# Mutating a minibinder against a Desulfovibrio helix-turn-helix protein

The binder covers a mostly helical surface of a helix-turn-helix domain-containing protein from Desulfovibrio. Leucines and aromatic rings line this surface, charged side chains border it, and a short loop offers exposed backbone.

Target sequence: MEIAFPEAYARILEATGCDGQADLAQELGIPQALISDSRRRGEIRAEILLALLEQFAFAPHWICTGEGQRHFNALDQLQKINGYLKEKLENARSRFVSTQAHEGGSNE

The starting binder has 84 residues in three helices: ESDIFERLLDRFLEEFDPEDIDEGFLDAIDDVNKAIRRALRAAEEGADAGDPAARRRANRALIREIVSSLRLFLRMIRRFRRRR

Predicted structure:
Amino acid sequence: MEIAFPEAYARILEATGCDGQADLAQELGIPQALISDSRRRGEIRAEILLALLEQFAFAPHWICTGEGQRHFNALDQLQKINGYLKEKLENARSRFVSTQAHEGGSNE
Amino acid sequence: ESDIFERLLDRFLEEFDPEDIDEGFLDAIDDVNKAIRRALRAAEEGADAGDPAARRRANRALIREIVSSLRLFLRMIRRFRRRR
């Protein structure tokens, strides 16, 4: 996954008004280790995006890219997210059922 | 766009190994889907409110429901990947 992480992290600090990693962890109410891990891996952990979304309504897309609306419009996005999630969960369920049927359908 | 958010969610779902999924996990997925459907119905009612402040409150409440559901889903994925 290619995210311009240094820009995204700086965007997070500026948008939240935080001075650094420890301040951000306290503001979001998450372990500092989650932020440290994200910085080390160059990936924004989902827990960080969810905390920003819950507390500030910052759109994950805007956090990651700097583009689009800064604040998440749940009314506009919920139907899309629901449809996408439903499709992916049905695919996972179908794989589970297919795996069980294959085991039980052994010839000979 | 919201493509990045969708990619993060897809990454979580694709980390399932079908062999690690059981009925309890499928039941939890159904509970998450039901919660999202309830939030969607409430959102459609809130969208008709017409009052900007009421719409902002409805938007924040929906965000909380979405985040709560995704956090539960994330915990379930991690638990099943660590099962013994």

All structures and outcomes here are computed, so the effects are plausible predictions that no measurement has checked. Each design mutates the template, the best binder so far, and is compared with it. Residues belong to the binder unless marked as the target's.

## 1. Asp10Asn, Arg37Glu, Leu40Val, Leu70Tyr

Asp10 contacts target Tyr84 and Lys88, Arg37 sits near target Lys86, Leu40 touches target Leu78 and Gln79, and Leu70 meets target Leu50. Predicted binding is about unchanged, and the template stays. Glu37 gains a salt bridge and Tyr70 reaches target Ile81 and Leu85, while Asn10 trades its salt bridge for a hydrogen bond and Val40 shifts to target Asn82. Gains and losses may cancel.

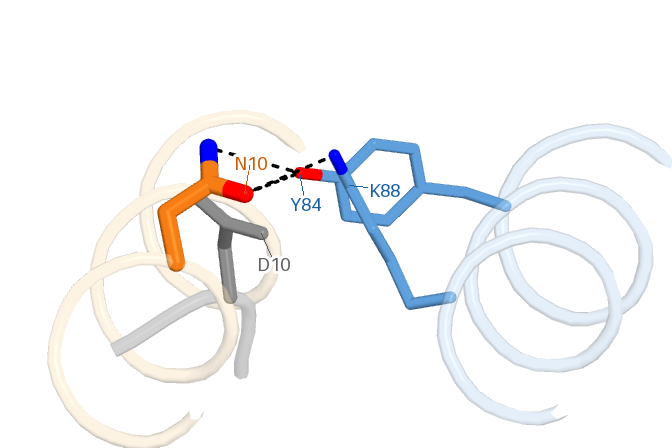
Asp10Asn beside target Tyr84 and Lys88, with the old side chain gray, the new one orange and target residues blue. Here and below, any dashes link polar atoms that lie close in one sampled model; the text follows the consensus of the predictions, so the two can differ.

## 2. Phe12Tyr, Asn59Gln, Arg78Lys

Phe12 touches target Ala46. In helix 3, Asn59 hydrogen-bonds to the target backbone at Phe72, Ala74 and Leu75, and Arg78 pairs with target Glu47. The design is predicted to bind more weakly. It has no reliable placement, possibly because glutamine is too long for those backbone bonds.

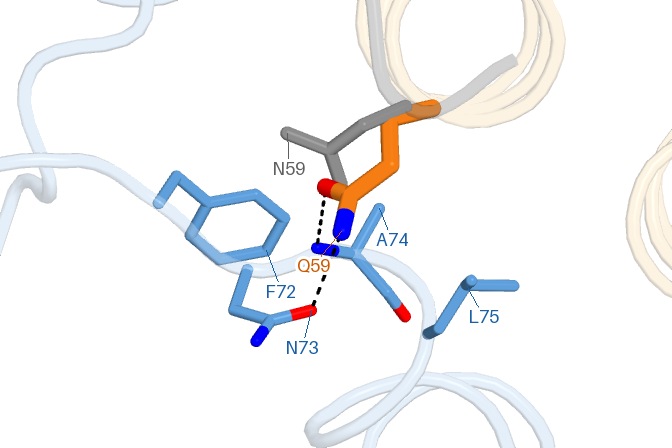
Asn59Gln beside target Phe72 through Leu75.

## 3. Glu1Ser, Ile29Leu, Glu65Val, Leu74Met

Glu1 grazes target His61, Ile29 touches target Leu89, Leu74 touches target Glu47, and Glu65 has no lasting partner. Tighter binding is predicted, making this the template. Leu29 and Met74 keep the same partners, while Phe5 gains target Phe72 and Leu8 gains target Ala46. Helix 1 may sit better, though no single mutation can be credited.

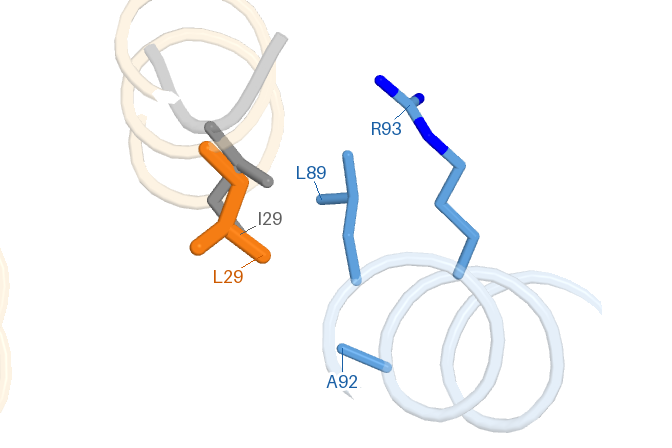
Ile29Leu near target Leu89, Ala92 and Arg93.

## 4. Ile4Met, Arg55Val, Arg78Phe

Ile4 rests against target Pro60, His61 and Cys64, Arg55 brushes target Leu75, and Arg78 pairs with target Glu47. This combination is predicted to bind more weakly. Met4 keeps its neighbors, but Phe78 loses the salt bridge and Ile21 leaves target Phe96, losses that may add up.

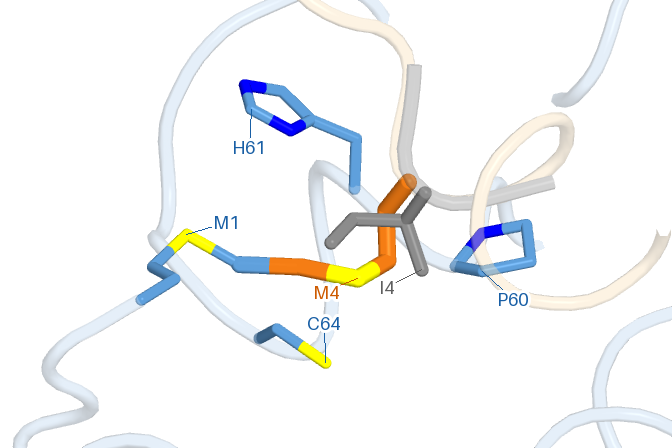
Ile4Met near target Pro60, His61 and Cys64.

## 5. Leu9Val, Leu26Glu, Arg64Tyr, Val67Leu

Leu9 touches target Tyr84 and Leu85, and Leu26 touches target Arg93 and Phe96. Val67 fits against target Leu50, Leu53 and Glu54, the last also grazed by Arg64. Predicted binding is far weaker, with no dependable pose. Charge beside an aromatic ring or crowding at position 67 could be responsible.

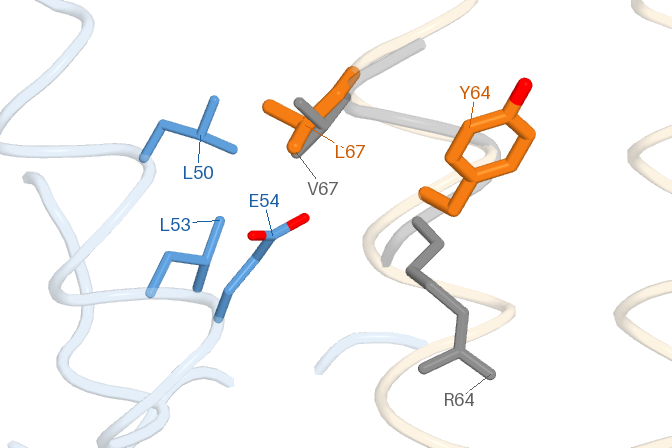
Val67Leu and Arg64Tyr near target Leu50, Leu53 and Glu54.

## 6. Ala43Lys, Ala58Ser, Leu70Asp

Ala43 skims target Leu75, Ala58 has no regular partner, and Leu70 lies against target Leu50. The binder is predicted to bind far more weakly. Its position becomes uncertain, perhaps because burying aspartate against leucine strips water from a charge without compensation.

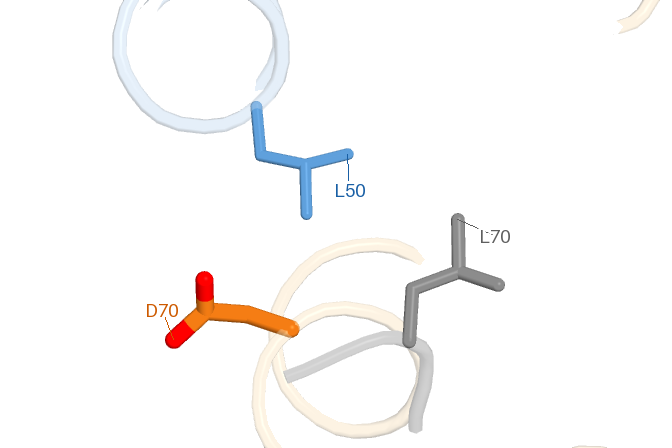
Leu70Asp, overlaid on the template's pose, beside target Leu50.

## 7. Ile4Val, Arg7Lys, Arg11Met, Arg60Tyr

Ile4 occupies the target's Pro60 patch, Arg7 and Arg11 graze target Met1, and Arg60 hydrogen-bonds to the target backbone at Glu54 and Gln55. Predicted binding hardly moves, so the template stays. Val4 loses target Cys64, and Tyr60 leans on target Ala57, which may offset the lost hydrogen bonds.

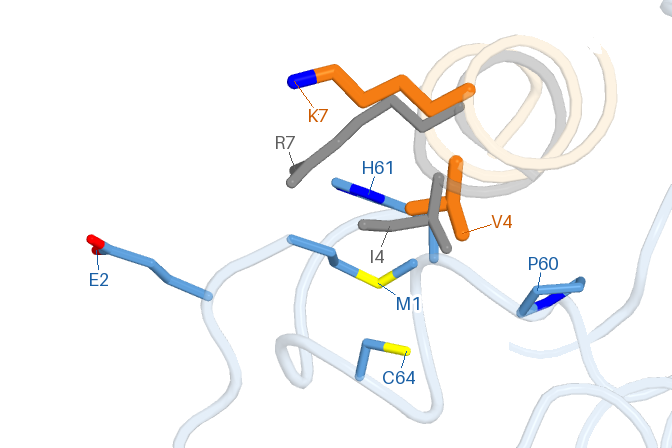
Ile4Val and Arg7Lys near target Met1, Pro60, His61 and Cys64.

## 8. Asn59Gln, Leu62Phe

Asn59 bonds to the target backbone at Phe72 and Ala74. One turn along, Leu62 nestles against target Ala74, Leu75 and Leu78. The pair is predicted to bind far more weakly. No trustworthy pose emerges, suggesting that two larger side chains overfill this snug site.

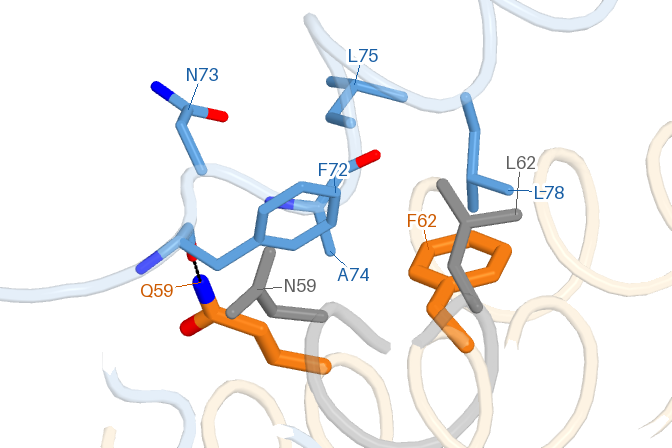
Asn59Gln and Leu62Phe near target Phe72, Ala74, Leu75 and Leu78.

## 9. Ile4Leu, Ile21Phe, Asp30Glu, Asn33Arg

Ile4 covers the target's Pro60 patch, Ile21 touches target Phe96, Asp30 grazes target Arg93, and Asn33 meets target Leu89. The design is predicted to bind about as tightly and is not kept. Arg33 hydrogen-bonds to target Asn82, but Phe5 and Leu8 lose packing, possibly cancelling the gain.

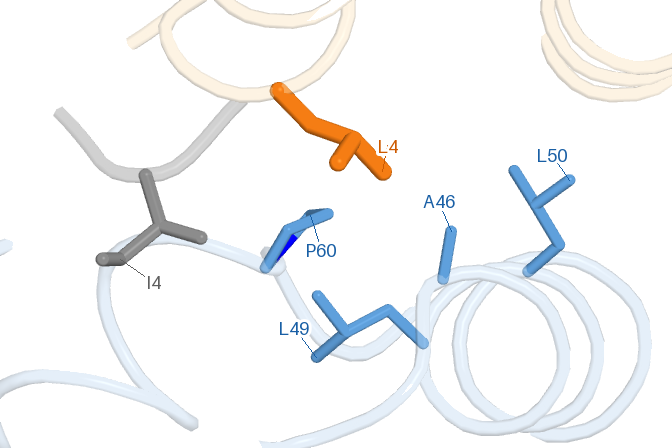
Ile4Leu near target Leu49 and Pro60, with the template overlaid on the new pose.

## 10. Glu23Arg, Leu26Arg, Asn59Met

Glu23 and Leu26, in helix 2, both touch target Phe96, while Asn59 bonds to the target backbone. Far weaker binding is predicted, and the pose is unresolved. Methionine cannot donate asparagine's side-chain hydrogen bonds, and Arg26 adds charge at a nonpolar contact; either could matter.

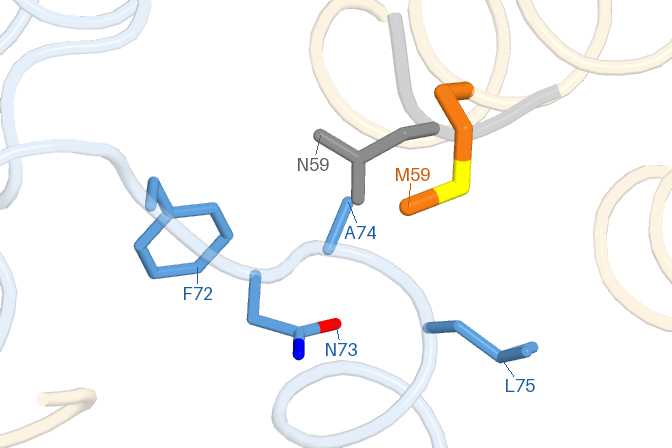
Asn59Met beside target Phe72 through Leu75.

## 11. Leu8Ile, Arg55Ile, Ala58Gly, Leu62Phe

Leu8 touches target Met1 and Ala46, and Ala58 lacks a partner. Leu62 contacts target Ala74, Leu78 and Leu75, the last also brushed by Arg55. This version is predicted to bind more weakly. Phe62 swaps the two leucines for target Phe72 and Ile81, and Ile8 makes only glancing contact. The ring may fit poorly, and glycine may loosen helix 3.

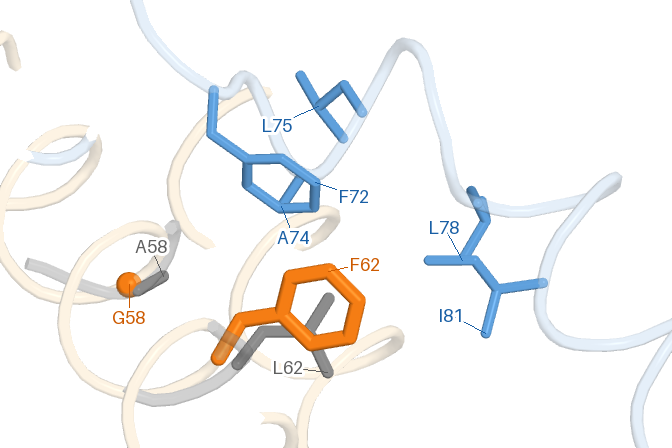
Leu62Phe and Ala58Gly near target Phe72, Ala74, Leu75, Leu78 and Ile81.

## 12. Leu9Val, Pro18Glu, Ala58Ile

Leu9 lies against target Tyr84 and Leu85, loop residue Pro18 touches target Arg95, and Ala58 makes no lasting contact. Predicted to bind more tightly, this design becomes the template. Glu18 adds a salt bridge to target Arg95, Val9 only grazes target Ile81, and Ile58 stays unpartnered. The new bridge may help, although Arg78 loses its own.

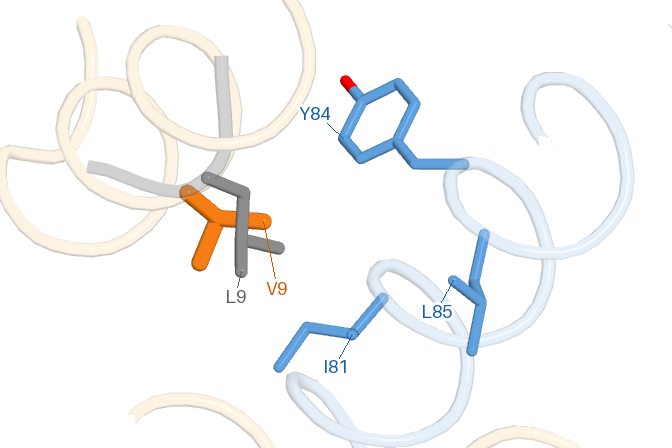
Leu9Val near target Ile81, Tyr84 and Leu85.

## 13. Ile4Leu, Phe12Tyr, Leu26Gln, Asn33Leu

Ile4 sits on the target's Pro60 patch, Phe12 touches target Ala46, Leu26 covers target Ala92, Arg93 and Phe96, and Asn33 skims the same target helix. Predicted binding weakens. Leu33 packs more closely, but Leu4 keeps only target Cys64, Tyr12 disengages, and Gln26 leaves target Ala92 and Phe96. Lost nonpolar contact probably outweighs the gain.

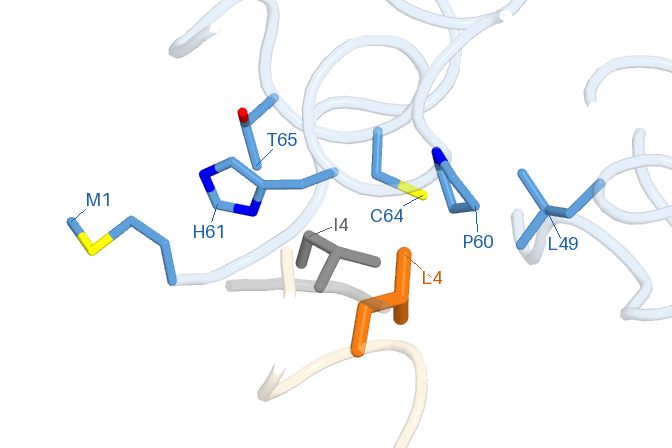
Ile4Leu near target Pro60, His61 and Cys64.

## 14. Ile4Asn, Glu6Asp, Glu18Asp

Ile4 touches the target's Pro60 patch, while Glu6 and Glu18 pair with target Lys80 and Arg95, respectively. The result is predicted to bind more weakly. Asp18 keeps its bridge, but Asp6 moves to target Tyr84, and Asn4 and Phe5 leave target Pro60. The start of helix 1 seems less well anchored.

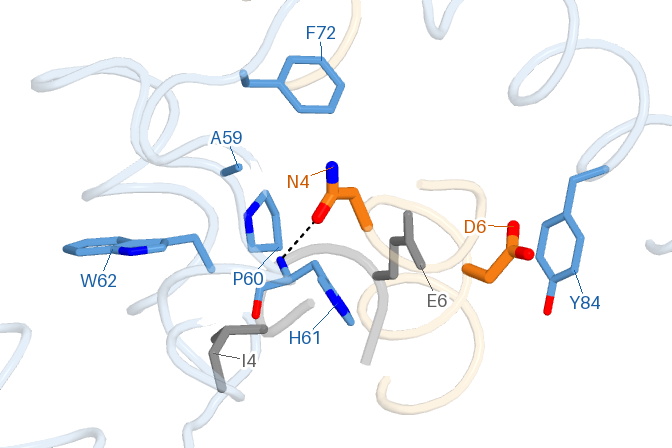
Ile4Asn and Glu6Asp near target Pro60, His61 and Tyr84, with the template overlaid on the new pose.

## 15. Asp3Thr, Glu6Asn

Asp3 lightly touches target His61 and Gln77, and Glu6 pairs with target Lys80. Weaker binding is predicted. Thr3 has no partner, and neutral Asn6 rests on target Tyr84. Losing the salt bridge and some Phe5 packing may explain this, even though Asp10 gains a bridge to target Lys88.

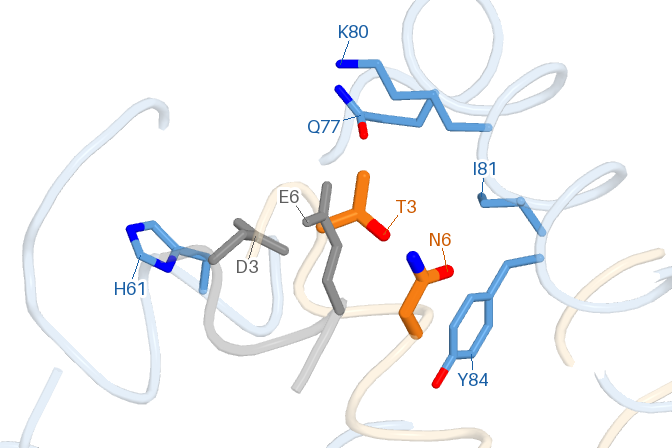
Glu6Asn and Asp3Thr near target His61, Gln77, Lys80 and Tyr84.

## 16. Asp3Thr, Glu6Asn, Asn59His, Ser68Ala

The previous pair returns alongside mutations at Asn59, which bonds to the target backbone, and Ser68, which lacks a partner. The design is predicted to bind more weakly than the template. His59 preserves the bonds to target Phe72 and Ala74, so the repeated pair could account for the decline.

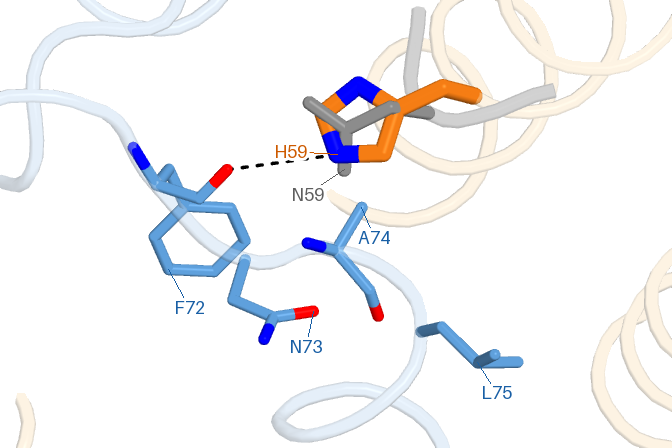
Asn59His beside target Phe72 through Leu75.

## 17. Leu40Ile, Ile66Phe

Leu40, in helix 2, touches target Leu78 and Asn82. Ile66, in helix 3, touches target Phe72, Ala74 and Leu78. The pair is predicted to bind more tightly and is kept. Ile40 now meets target Leu75, Leu78 and Gln79, Phe66 reaches target Leu53, and Phe5 and Val9 gain target Leu85. Together the mutations probably fill the hydrophobic center better.

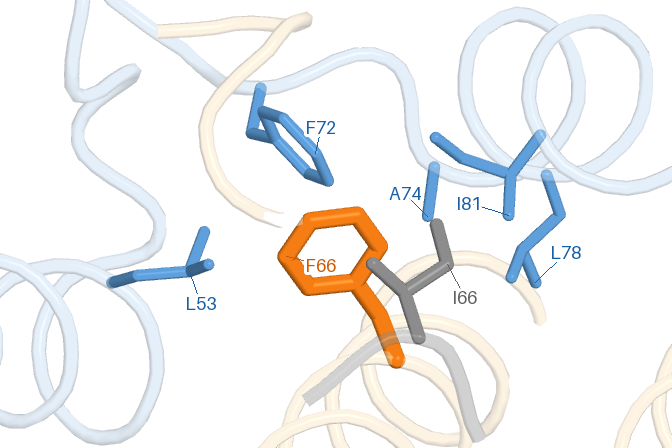
Ile66Phe near target Leu53, Phe72 and Leu78.

## What this target wants from a binder

Design 17 is the best overall and is predicted to bind far more tightly than the start, in a confidently modelled interface. It carries Glu1Ser, Leu9Val, Pro18Glu, Ile29Leu, Leu40Ile, Ala58Ile, Glu65Val, Ile66Phe and Leu74Met.

Final sequence: SSDIFERLVDRFLEEFDEEDIDEGFLDALDDVNKAIRRAIRAAEEGADAGDPAARRRINRALIRVFVSSLRLFMRMIRRFRRRR

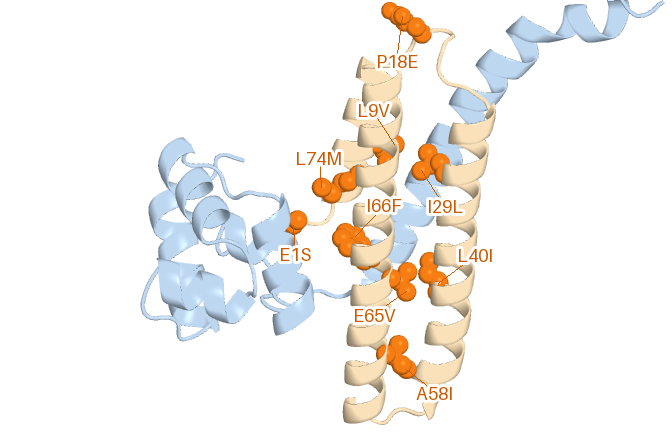
The final complex, with the target pale blue, the binder pale orange and side chains that differ from the start as orange spheres.

The predictions favor a hydrophobic center, with Ile40, Leu62, Ile63 and an aromatic Phe66 around target Leu53, Phe72, Leu75 and Leu78. Nonpolar Phe5, Val9, Leu26 and Leu29 extend that cover along the target helix from Ile81 to Phe96. Position 59 suits a compact hydrogen-bond donor such as asparagine. At the rim, Asp10, Asp27 and Arg71 complement target Lys88, Arg93 and Glu54.

Because mutations come in groups, the cautions are inferences. The predictions disfavor designs with polar or charged residues at 26, aspartate at 70, glutamine or methionine at 59, phenylalanine at 62, or shorter replacements for Glu6.